Nanobody mutants against the UPF0473 protein Cbei_1107 from Clostridium

Target, UPF0473 protein Cbei_1107, numbered sequentially: MDKEAKYVYIPDQEGNDVKFEVIIYFEIEKLKGQYIIATPAFEETDEAYAFKIFKDEDGSDIFIALEDDDEEFEMVLETYETLMNEDGLIEE
Starting nanobody, also numbered sequentially: DVQLVESGGGVVQPGGSLRLSCVASGYPVSDYVTGWYRQAPGKEREKVAHIRVLGRTFYADSAKGRFTISRDESKNTVYLQMNSLRPEDTAAYYCRAKRVLRREPYWGQGTLVTVSS

Predicted structure:
Amino acid sequence: MDKEAKYVYIPDQEGNDVKFEVIIYFEIEKLKGQYIIATPAFEETDEAYAFKIFKDEDGSDIFIALEDDDEEFEMVLETYETLMNEDGLIEE
Amino acid sequence: DVQLVESGGGVVQPGGSLRLSCVASGYPVSDYVTGWYRQAPGKEREKVAHIRVLGRTFYADSAKGRFTISRDESKNTVYLQMNSLRPEDTAAYYCRAKRVLRREPYWGQGTLVTVSS
């Protein structure tokens, strides 16, 4: 696994790129979807966000935030927590 | 399920040092955003420092240069090293942990730090 920090830039409402630190990337085959969980790199926040990845016409990535009341968000959250629990197999 | 147990508080003179520990049980500390908060009598609780899942650290202005937050995953523990303590650092110090994408934090019961001559 690559040990370097990975970042993406996601435009805000005004078109300004905001730098995000990527916590994890994964795919959910059942949904045919690709996702990241990321947090603003330089803001003092304990919040993280889930984004779905789409491809633009020129092949570049588009990141669309998932709303926390969305069923897709719940599936992404459950997938993330399952992946983290596999790393902590010693827990009850 | 998740428990946070703080320790390391006490009484010290100005200029002294203390190391606070927050031992977590239930899940690995690397799955949490963990922070130290404090509340002095008559004041609102304030963040002192936090460490994100990937290890990036953040400090309140009042803590920068004097306090260091760190994490030891093998002991499931988050520390706050406090150096050059001042009387205004006197407060109850609380450990707070929150899972990524979850809204509900867990809190410890706190440990008291008193800095006085």

Both the structures and the outcomes described here are computed; the verdicts rest on predicted interface scores, not on measured affinities.

The first mutant, Y27E/L101Q, changes two loops of the starting nanobody. Tyr27 in CDR1 only grazes the target's Asn85, while Leu101 in CDR3 packs against target residues Ile37, Ala48, Tyr49, Phe73 and Leu77. The pair is computed to be strongly unfavorable, and the starting design remains the current lead. Neither new side chain is placed with confidence. Polar glutamine probably suits that largely hydrophobic pocket poorly, but the two swaps' shares can't be separated.

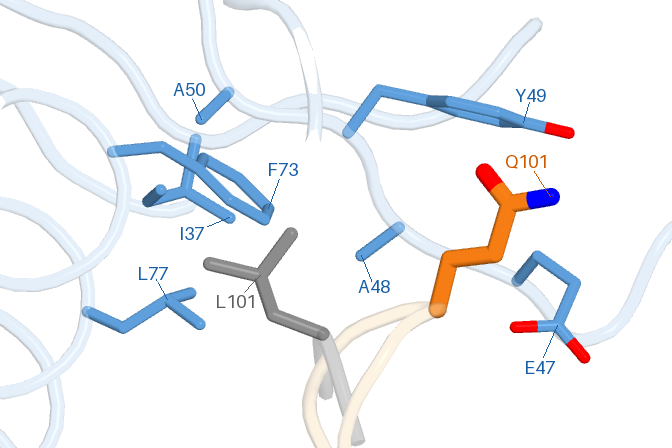
Close-up of L101Q, with the old side chain gray, the new one orange, and target residues including Ile37, Phe73 and Leu77 blue. Here and below, any dashes link polar atoms that lie close in one sampled model; only those that persist from model to model count as bonds in the text.

Next comes R52T in CDR2. Arg52 lies along the target's Thr39 and hydrogen-bonds to the backbone of Pro40, Glu43 and Thr45. Replacing it with threonine is computed to be unfavorable, so the arginine stays. The model finds no reliable position for Thr52, whose side chain is probably too short to recover those hydrogen bonds.

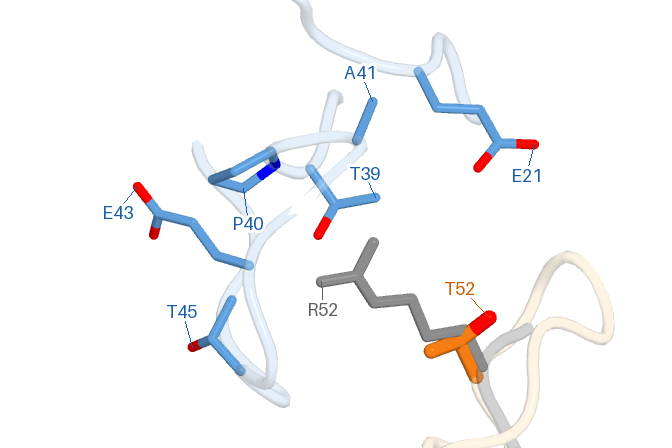
Close-up of R52T, with target residues including Thr39, Pro40, Glu43 and Thr45.

The mutant V100P alters the middle of CDR3, where Val100 packs on the target's Ile23 and Tyr80. This swap is computed to be favorable and becomes the current lead. Pro100 gives up the valine's two contacts and instead forms a backbone-to-backbone hydrogen bond with Ala48. Elsewhere, Arg52 gains hydrogen bonds to Thr39 and to the backbone of Ala41, and Arg56 now packs on Ala41. Proline's restricted backbone may help hold the loop in place, though the contacts alone don't prove it.

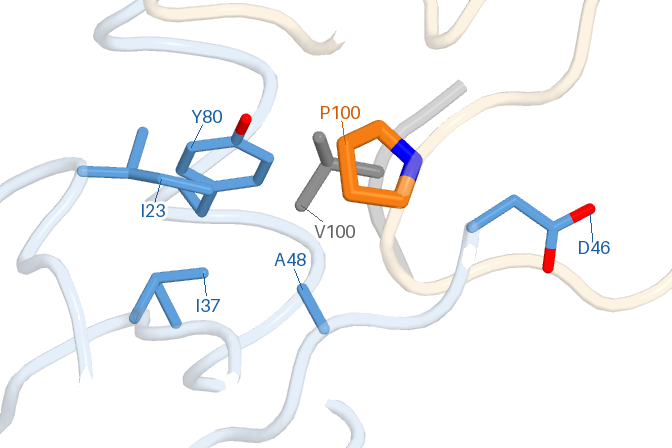
Close-up of V100P, with target residues including Ile23, Ala48 and Tyr80.

Y59Q/K98R joins a CDR2 swap to one in CDR3. Tyr59 makes only slight contact with the target's Glu44; Lys98 packs on Asp46 and hydrogen-bonds to its backbone. Together the swaps are computed to be strongly unfavorable, and the lead is unchanged. Neither Gln59 nor Arg98 settles into a trustworthy position. Since arginine keeps lysine's positive charge, loss of charge is an unlikely cause at 98, and the pair leaves open which swap matters more.

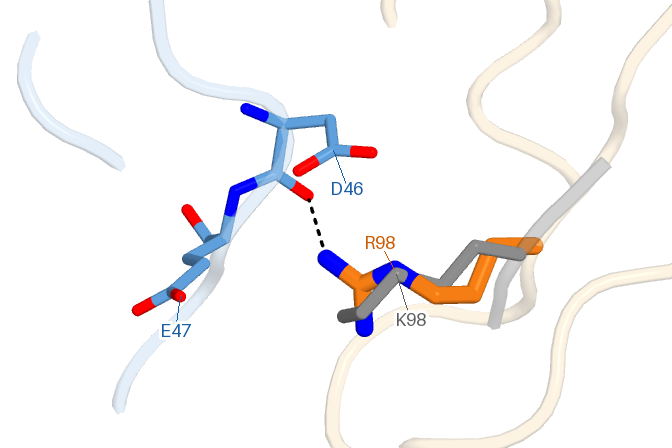
Close-up of K98R, with target residues Asp46 and Glu47.

In D31Y/R52Q, the CDR1 residue Asp31 starts out packed on the target's Met84. Arg52 now has a salt bridge with Glu21, contact and a hydrogen bond with Thr39, and hydrogen bonds to the backbone of Pro40, Ala41 and Glu43. The double mutant is computed to be favorable, and both swaps are carried forward. Tyr31 packs on Tyr80, Glu81 and Met84 and hydrogen-bonds to Glu81, while Gln52 hydrogen-bonds to the backbone of Glu43 and Thr45. Pro28 also reaches Asn85, although Arg99 loses its salt bridge with Glu81. A likely contribution is tyrosine's larger aromatic surface, without aspartate's negative charge near Glu81; the effect of R52Q isn't isolated.

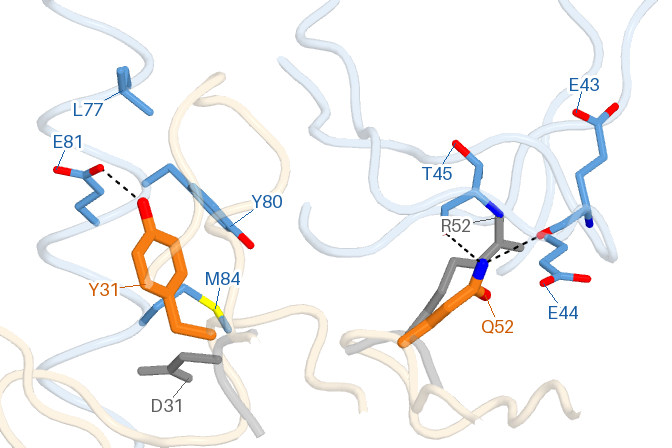
Close-up of D31Y and R52Q, with target residues including Glu43, Thr45, Tyr80, Glu81 and Met84.

The mutant Y31D/P100V puts back the original residues at two positions. Tyr31 holds the contacts just described, and Pro100 packs on the target's Ala48 as well as sharing the backbone hydrogen bond with it. Reverting both is computed to be unfavorable, so tyrosine and proline stay. Asp31 touches only Met84, and Val100 returns to Ile23 and Tyr80. Arg99 regains its salt bridge with Glu81, but Lys47 loses one with Glu44. The smaller contact surface of aspartate is a plausible part of the cost, with the valine's share unresolved.

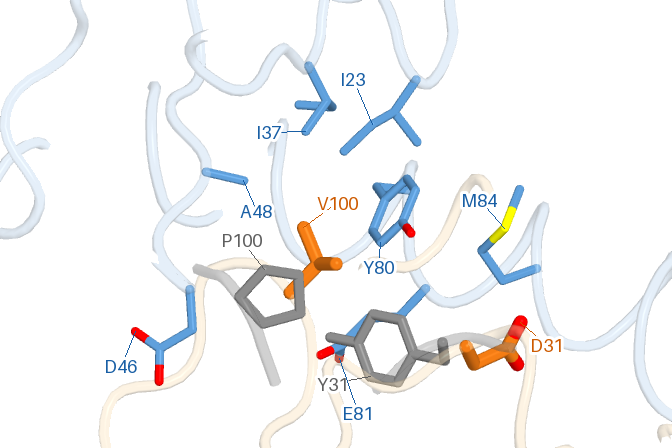
Close-up of Y31D and P100V, with target residues including Ile23, Ala48, Tyr80 and Met84.

H50W/P100I places a larger aromatic in CDR2 and a branched hydrophobic residue in CDR3. His50 packs on the target's Glu44, and Pro100 has its two kinds of contact with Ala48. The model computes this combination to be strongly unfavorable, and the lead stands. Trp50 still packs on Glu44, and Ile100 covers Ile23, Ala48 and Tyr80, but the backbone hydrogen bond is gone. Tyr31 also loses Tyr80 and its hydrogen bond to Glu81. The added bulk probably disturbs neighboring contacts, though either swap could be responsible.

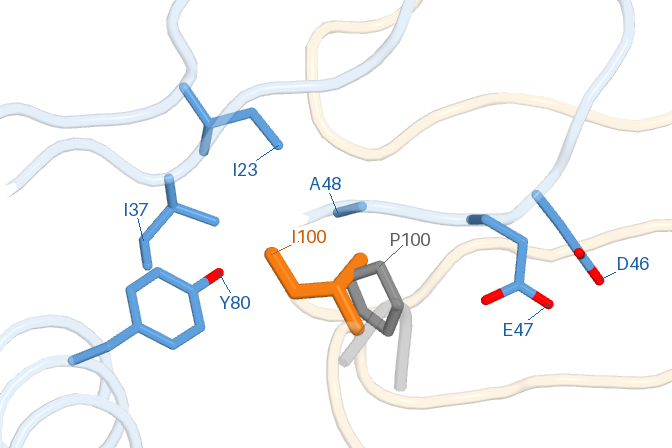
Close-up of P100I, with target residues including Ile23, Ala48 and Tyr80.

With L54H/P100V, the CDR2 residue Leu54 begins packed on the target's Glu21 and Ile23, and Pro100 begins bound to Ala48 as before. The result is computed to be strongly unfavorable, leaving the lead as it was. Neither replacement is confidently positioned. Histidine is more polar than leucine and so probably a poorer partner for Ile23, but the pair can't show how much of the loss is due to it.

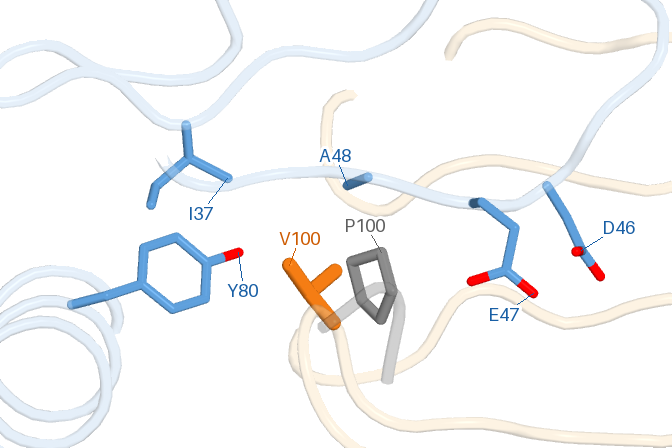
Close-up of P100V in the mutant that also carries L54H, with target residues including Ile37, Ala48 and Tyr80.

P100L tests position 100 alone, again starting from proline's packing and backbone hydrogen bond with the target's Ala48. It is computed to be strongly unfavorable, and Pro100 is kept. Leu100 packs on Ile23, Ala48 and Tyr80, yet the backbone hydrogen bond disappears. Pro28 loses Asn85, and Tyr31 loses both Tyr80 and its hydrogen bond to Glu81. The extra hydrophobic contact apparently doesn't repay these losses.

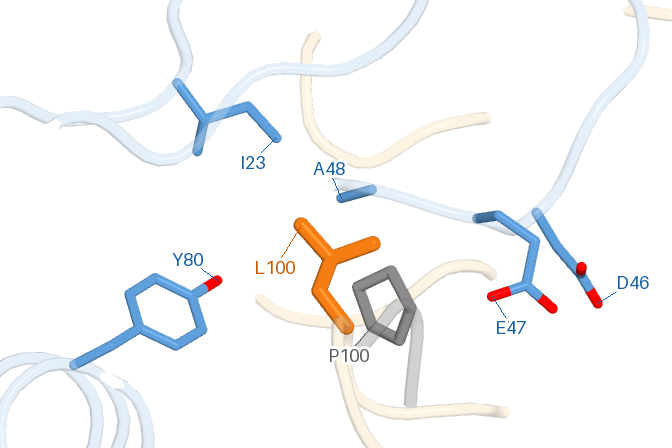
Close-up of P100L, with target residues including Ile23, Ala48 and Tyr80.

The next mutant, L54I/L101F, reshapes two hydrophobic side chains. Leu54 packs on the target's Glu21 and Ile23; Leu101 fills the pocket formed by Ile37, Ala48, Tyr49, Phe73, Leu77 and Tyr80. This pair too is computed to be strongly unfavorable, so both leucines remain. Ile54 keeps only Ile23, while Phe101 touches the same six residues as leucine. Lys98 gains a salt bridge with Asp46, but Pro100 loses its backbone hydrogen bond and Arg102 its packing on Leu77. Phenylalanine's greater size may strain the pocket's surroundings, though the swaps aren't separated.

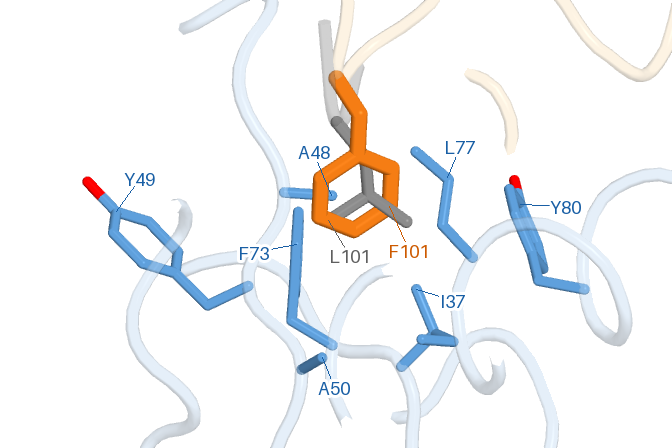
Close-up of L101F, with target residues including Ile37, Tyr49, Phe73 and Leu77.

V33F/R96L acts on two binder residues that meet the target's Asp46: Val33 in CDR1 packs on it, and Arg96 in CDR3 forms a salt bridge with it. The outcome is computed to be neutral, and the lead isn't replaced. Phe33 spreads over Asp46, Glu47 and Ala48, whereas Leu96 has no lasting contact with the target. Pro100 exchanges its packing on Ala48 for Tyr80. The broader aromatic contact may offset the lost charge pair, but only the combined effect is known.

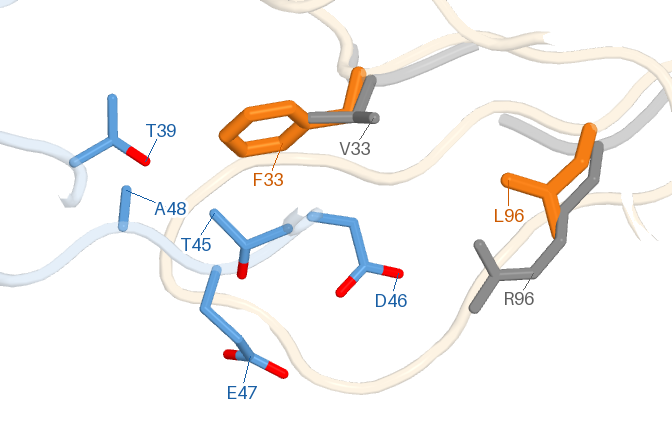
Close-up of V33F and R96L, with target residues including Asp46, Glu47 and Ala48.

P100V now appears as a single swap, again replacing the proline that packs on and hydrogen-bonds to the target's Ala48. Computed by itself, it is strongly unfavorable, so the proline remains. The binder's pose shifts, and Val100 packs only on Tyr80. Tyr31 picks up Gly88 but loses Tyr80 and its hydrogen bond to Glu81. Valine's hydrophobic side chain evidently doesn't make up for the altered fit in this model.

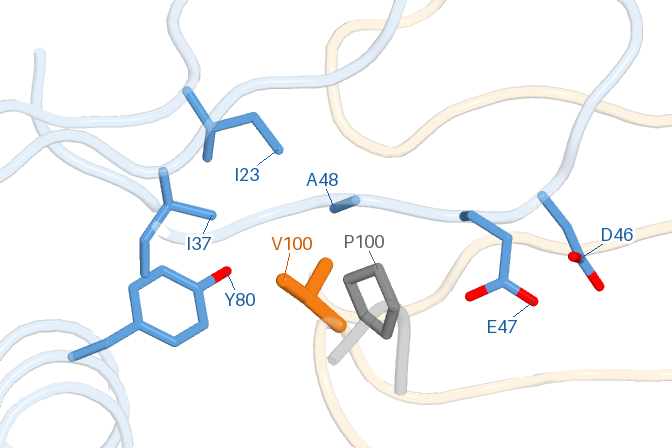
Close-up of P100V as a single swap, with target residues including Ile23, Ala48 and Tyr80.

In Q52N/R56I, both swaps lie in CDR2. Gln52 hydrogen-bonds to the backbone of the target's Glu43 and Thr45; Arg56 forms a salt bridge with Glu21 and packs on Phe42. Their replacement is computed to be strongly unfavorable, and the lead keeps both residues. Asn52 finds no stable contact, and Ile56 makes only marginal contact with Glu21. Asparagine is shorter than glutamine, and isoleucine can't form a charge pair, so either change could plausibly contribute.

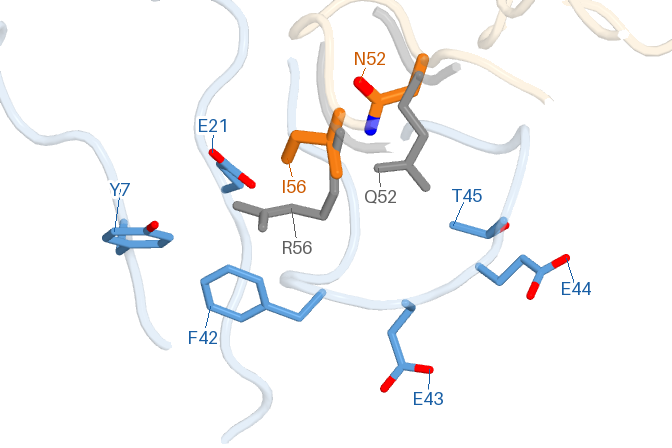
Close-up of Q52N and R56I, with target residues including Glu21, Phe42, Glu43 and Thr45.

K98R is now examined alone. In the current lead, Lys98 packs on the target's Asp46, hydrogen-bonds to its backbone and forms a salt bridge with Glu47. The swap is computed to be unfavorable, so lysine stays. Arg98 keeps the backbone hydrogen bond and forms salt bridges with both Asp46 and Glu47. However, Gln52 loses its hydrogen bond to the backbone of Glu43, and Pro100 loses the one it shares with Ala48. As positive charge is preserved, arginine's larger size is a more likely source of trouble.

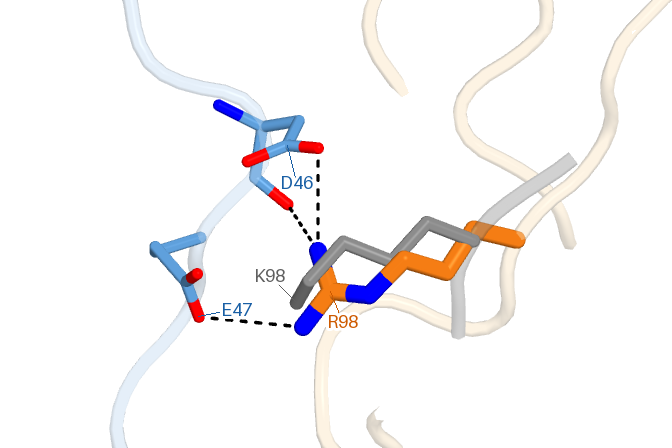
Close-up of K98R as a single swap, with target residues Asp46 and Glu47.

F58H changes a CDR2 aromatic that packs on the target's Phe42, Glu43 and Glu44. Computation finds the swap unfavorable, and Phe58 is retained. His58 packs only on Glu44, while Arg56 loses its contact with Phe42. The smaller, more polar ring probably covers this patch less well.

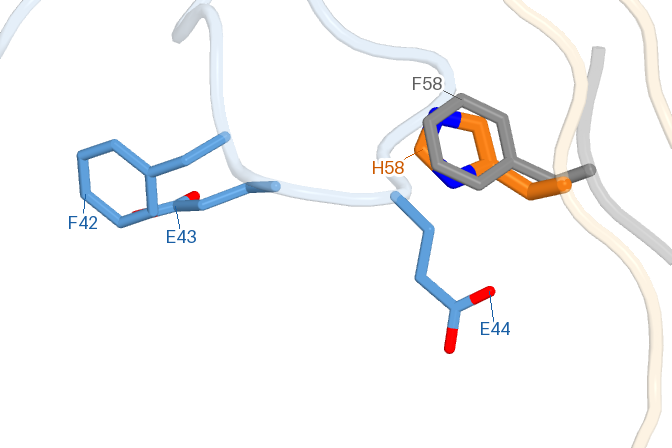
Close-up of F58H, with target residues Phe42, Glu43 and Glu44.

R56S/F58Y alters the same stretch of CDR2. Arg56 has its salt bridge with the target's Glu21 and packs on Phe42; Phe58 covers Phe42, Glu43 and Glu44. The double mutant is computed to be favorable and becomes the current lead. Ser56 hydrogen-bonds to Glu21, and Tyr58 packs on Glu43 and Glu44. The pose shifts: Lys47 gains a salt bridge with Asp46 and a hydrogen bond to the backbone of Glu44, and His50 packs on Asp46, while Tyr31 loses Tyr80 and Glu81. The new charge pair at Lys47 may help offset the one lost at 56, but neither swap can claim the gain alone.

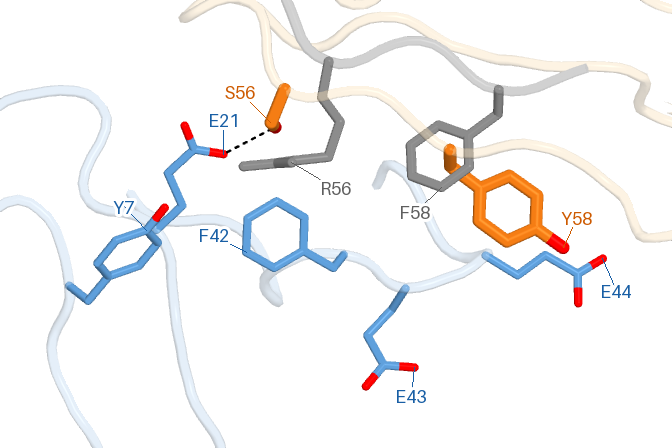
Close-up of R56S and F58Y, with target residues including Glu21, Phe42, Glu43 and Glu44.

G26L replaces a CDR1 glycine that has no steady contact with the target. It is computed to be favorable and is carried forward. Leu26 makes no steady contact either. Tyr31 gains Gly88, while Arg99 loses its salt bridge with Glu81. These contacts don't explain the improvement.

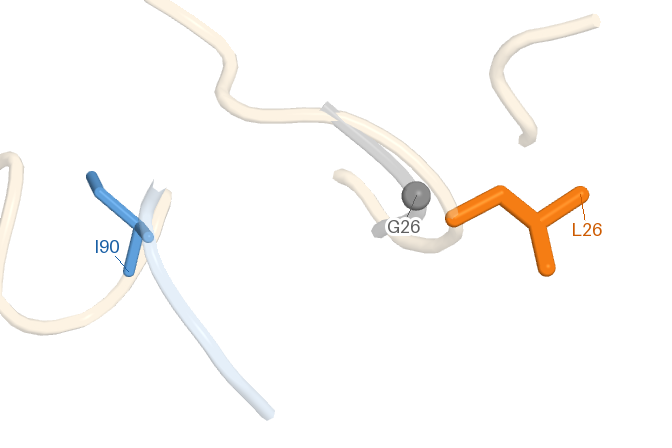
Close-up of G26L, with target residue Ile90.

This last mutant is the overall best, computed to be strongly favorable relative to the start, with a confidently modelled interface. It combines G26L, D31Y, R52Q, R56S, F58Y and V100P.

Final nanobody: DVQLVESGGGVVQPGGSLRLSCVASLYPVSYYVTGWYRQAPGKEREKVAHIQVLGSTYYADSAKGRFTISRDESKNTVYLQMNSLRPEDTAAYYCRAKRPLRREPYWGQGTLVTVSS

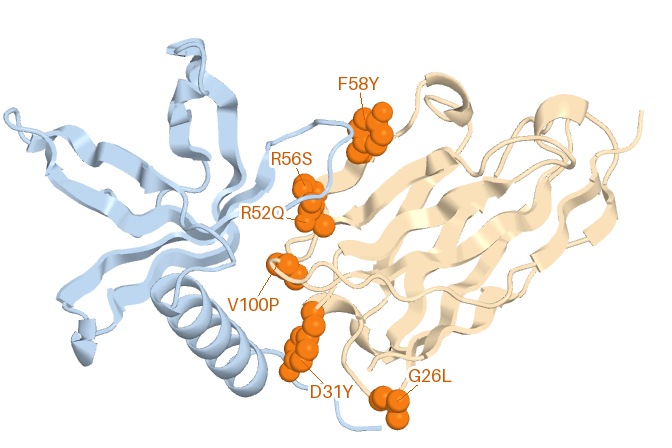
The whole final complex, with the target pale blue, the binder pale orange, and the side chains that differ from the start shown as orange spheres.

For this target, the predictions favor a compact hydrophobic residue at binder position 101, where leucine fills the pocket around Ile37, Ala48, Tyr49, Phe73 and Leu77. Glutamine and phenylalanine there both appear in strongly unfavorable pairs, so neither is a promising choice, though neither was tested alone. Leucine at 54 suits Ile23; its replacements likewise came only in pairs.

Position 100 gives the clearest lesson: proline is favored, while valine and leucine each fare much worse as single swaps. More hydrophobic contact at this point doesn't ensure a better interface.

The target's acidic stretch from Glu43 to Glu47 calls for a mix of positive, polar and aromatic side chains. Lysine is preferred over arginine at 98, even though both carry the charge. Lys47 and Arg96 pair with Asp46 in the final model, although losing Arg96 alongside V33F proves neutral. At 58 an aromatic side chain is favored, with histidine a poorer substitute for phenylalanine. At 52 a side chain long enough to hydrogen-bond works in both arginine and glutamine, whereas threonine is unfavorable.

Near Met84 and Gly88, tyrosine at 31 looks better than aspartate, with the caution that both comparisons involved a second swap. Serine at 56 is acceptable beside Tyr58, but isoleucine is a doubtful choice. Leucine at 26 is favored for reasons the contacts leave open. What the predictions advise against is a polar residue in the 101 pocket, replacing Pro100 for the sake of added packing, and assuming that keeping a charge is enough to keep the fit.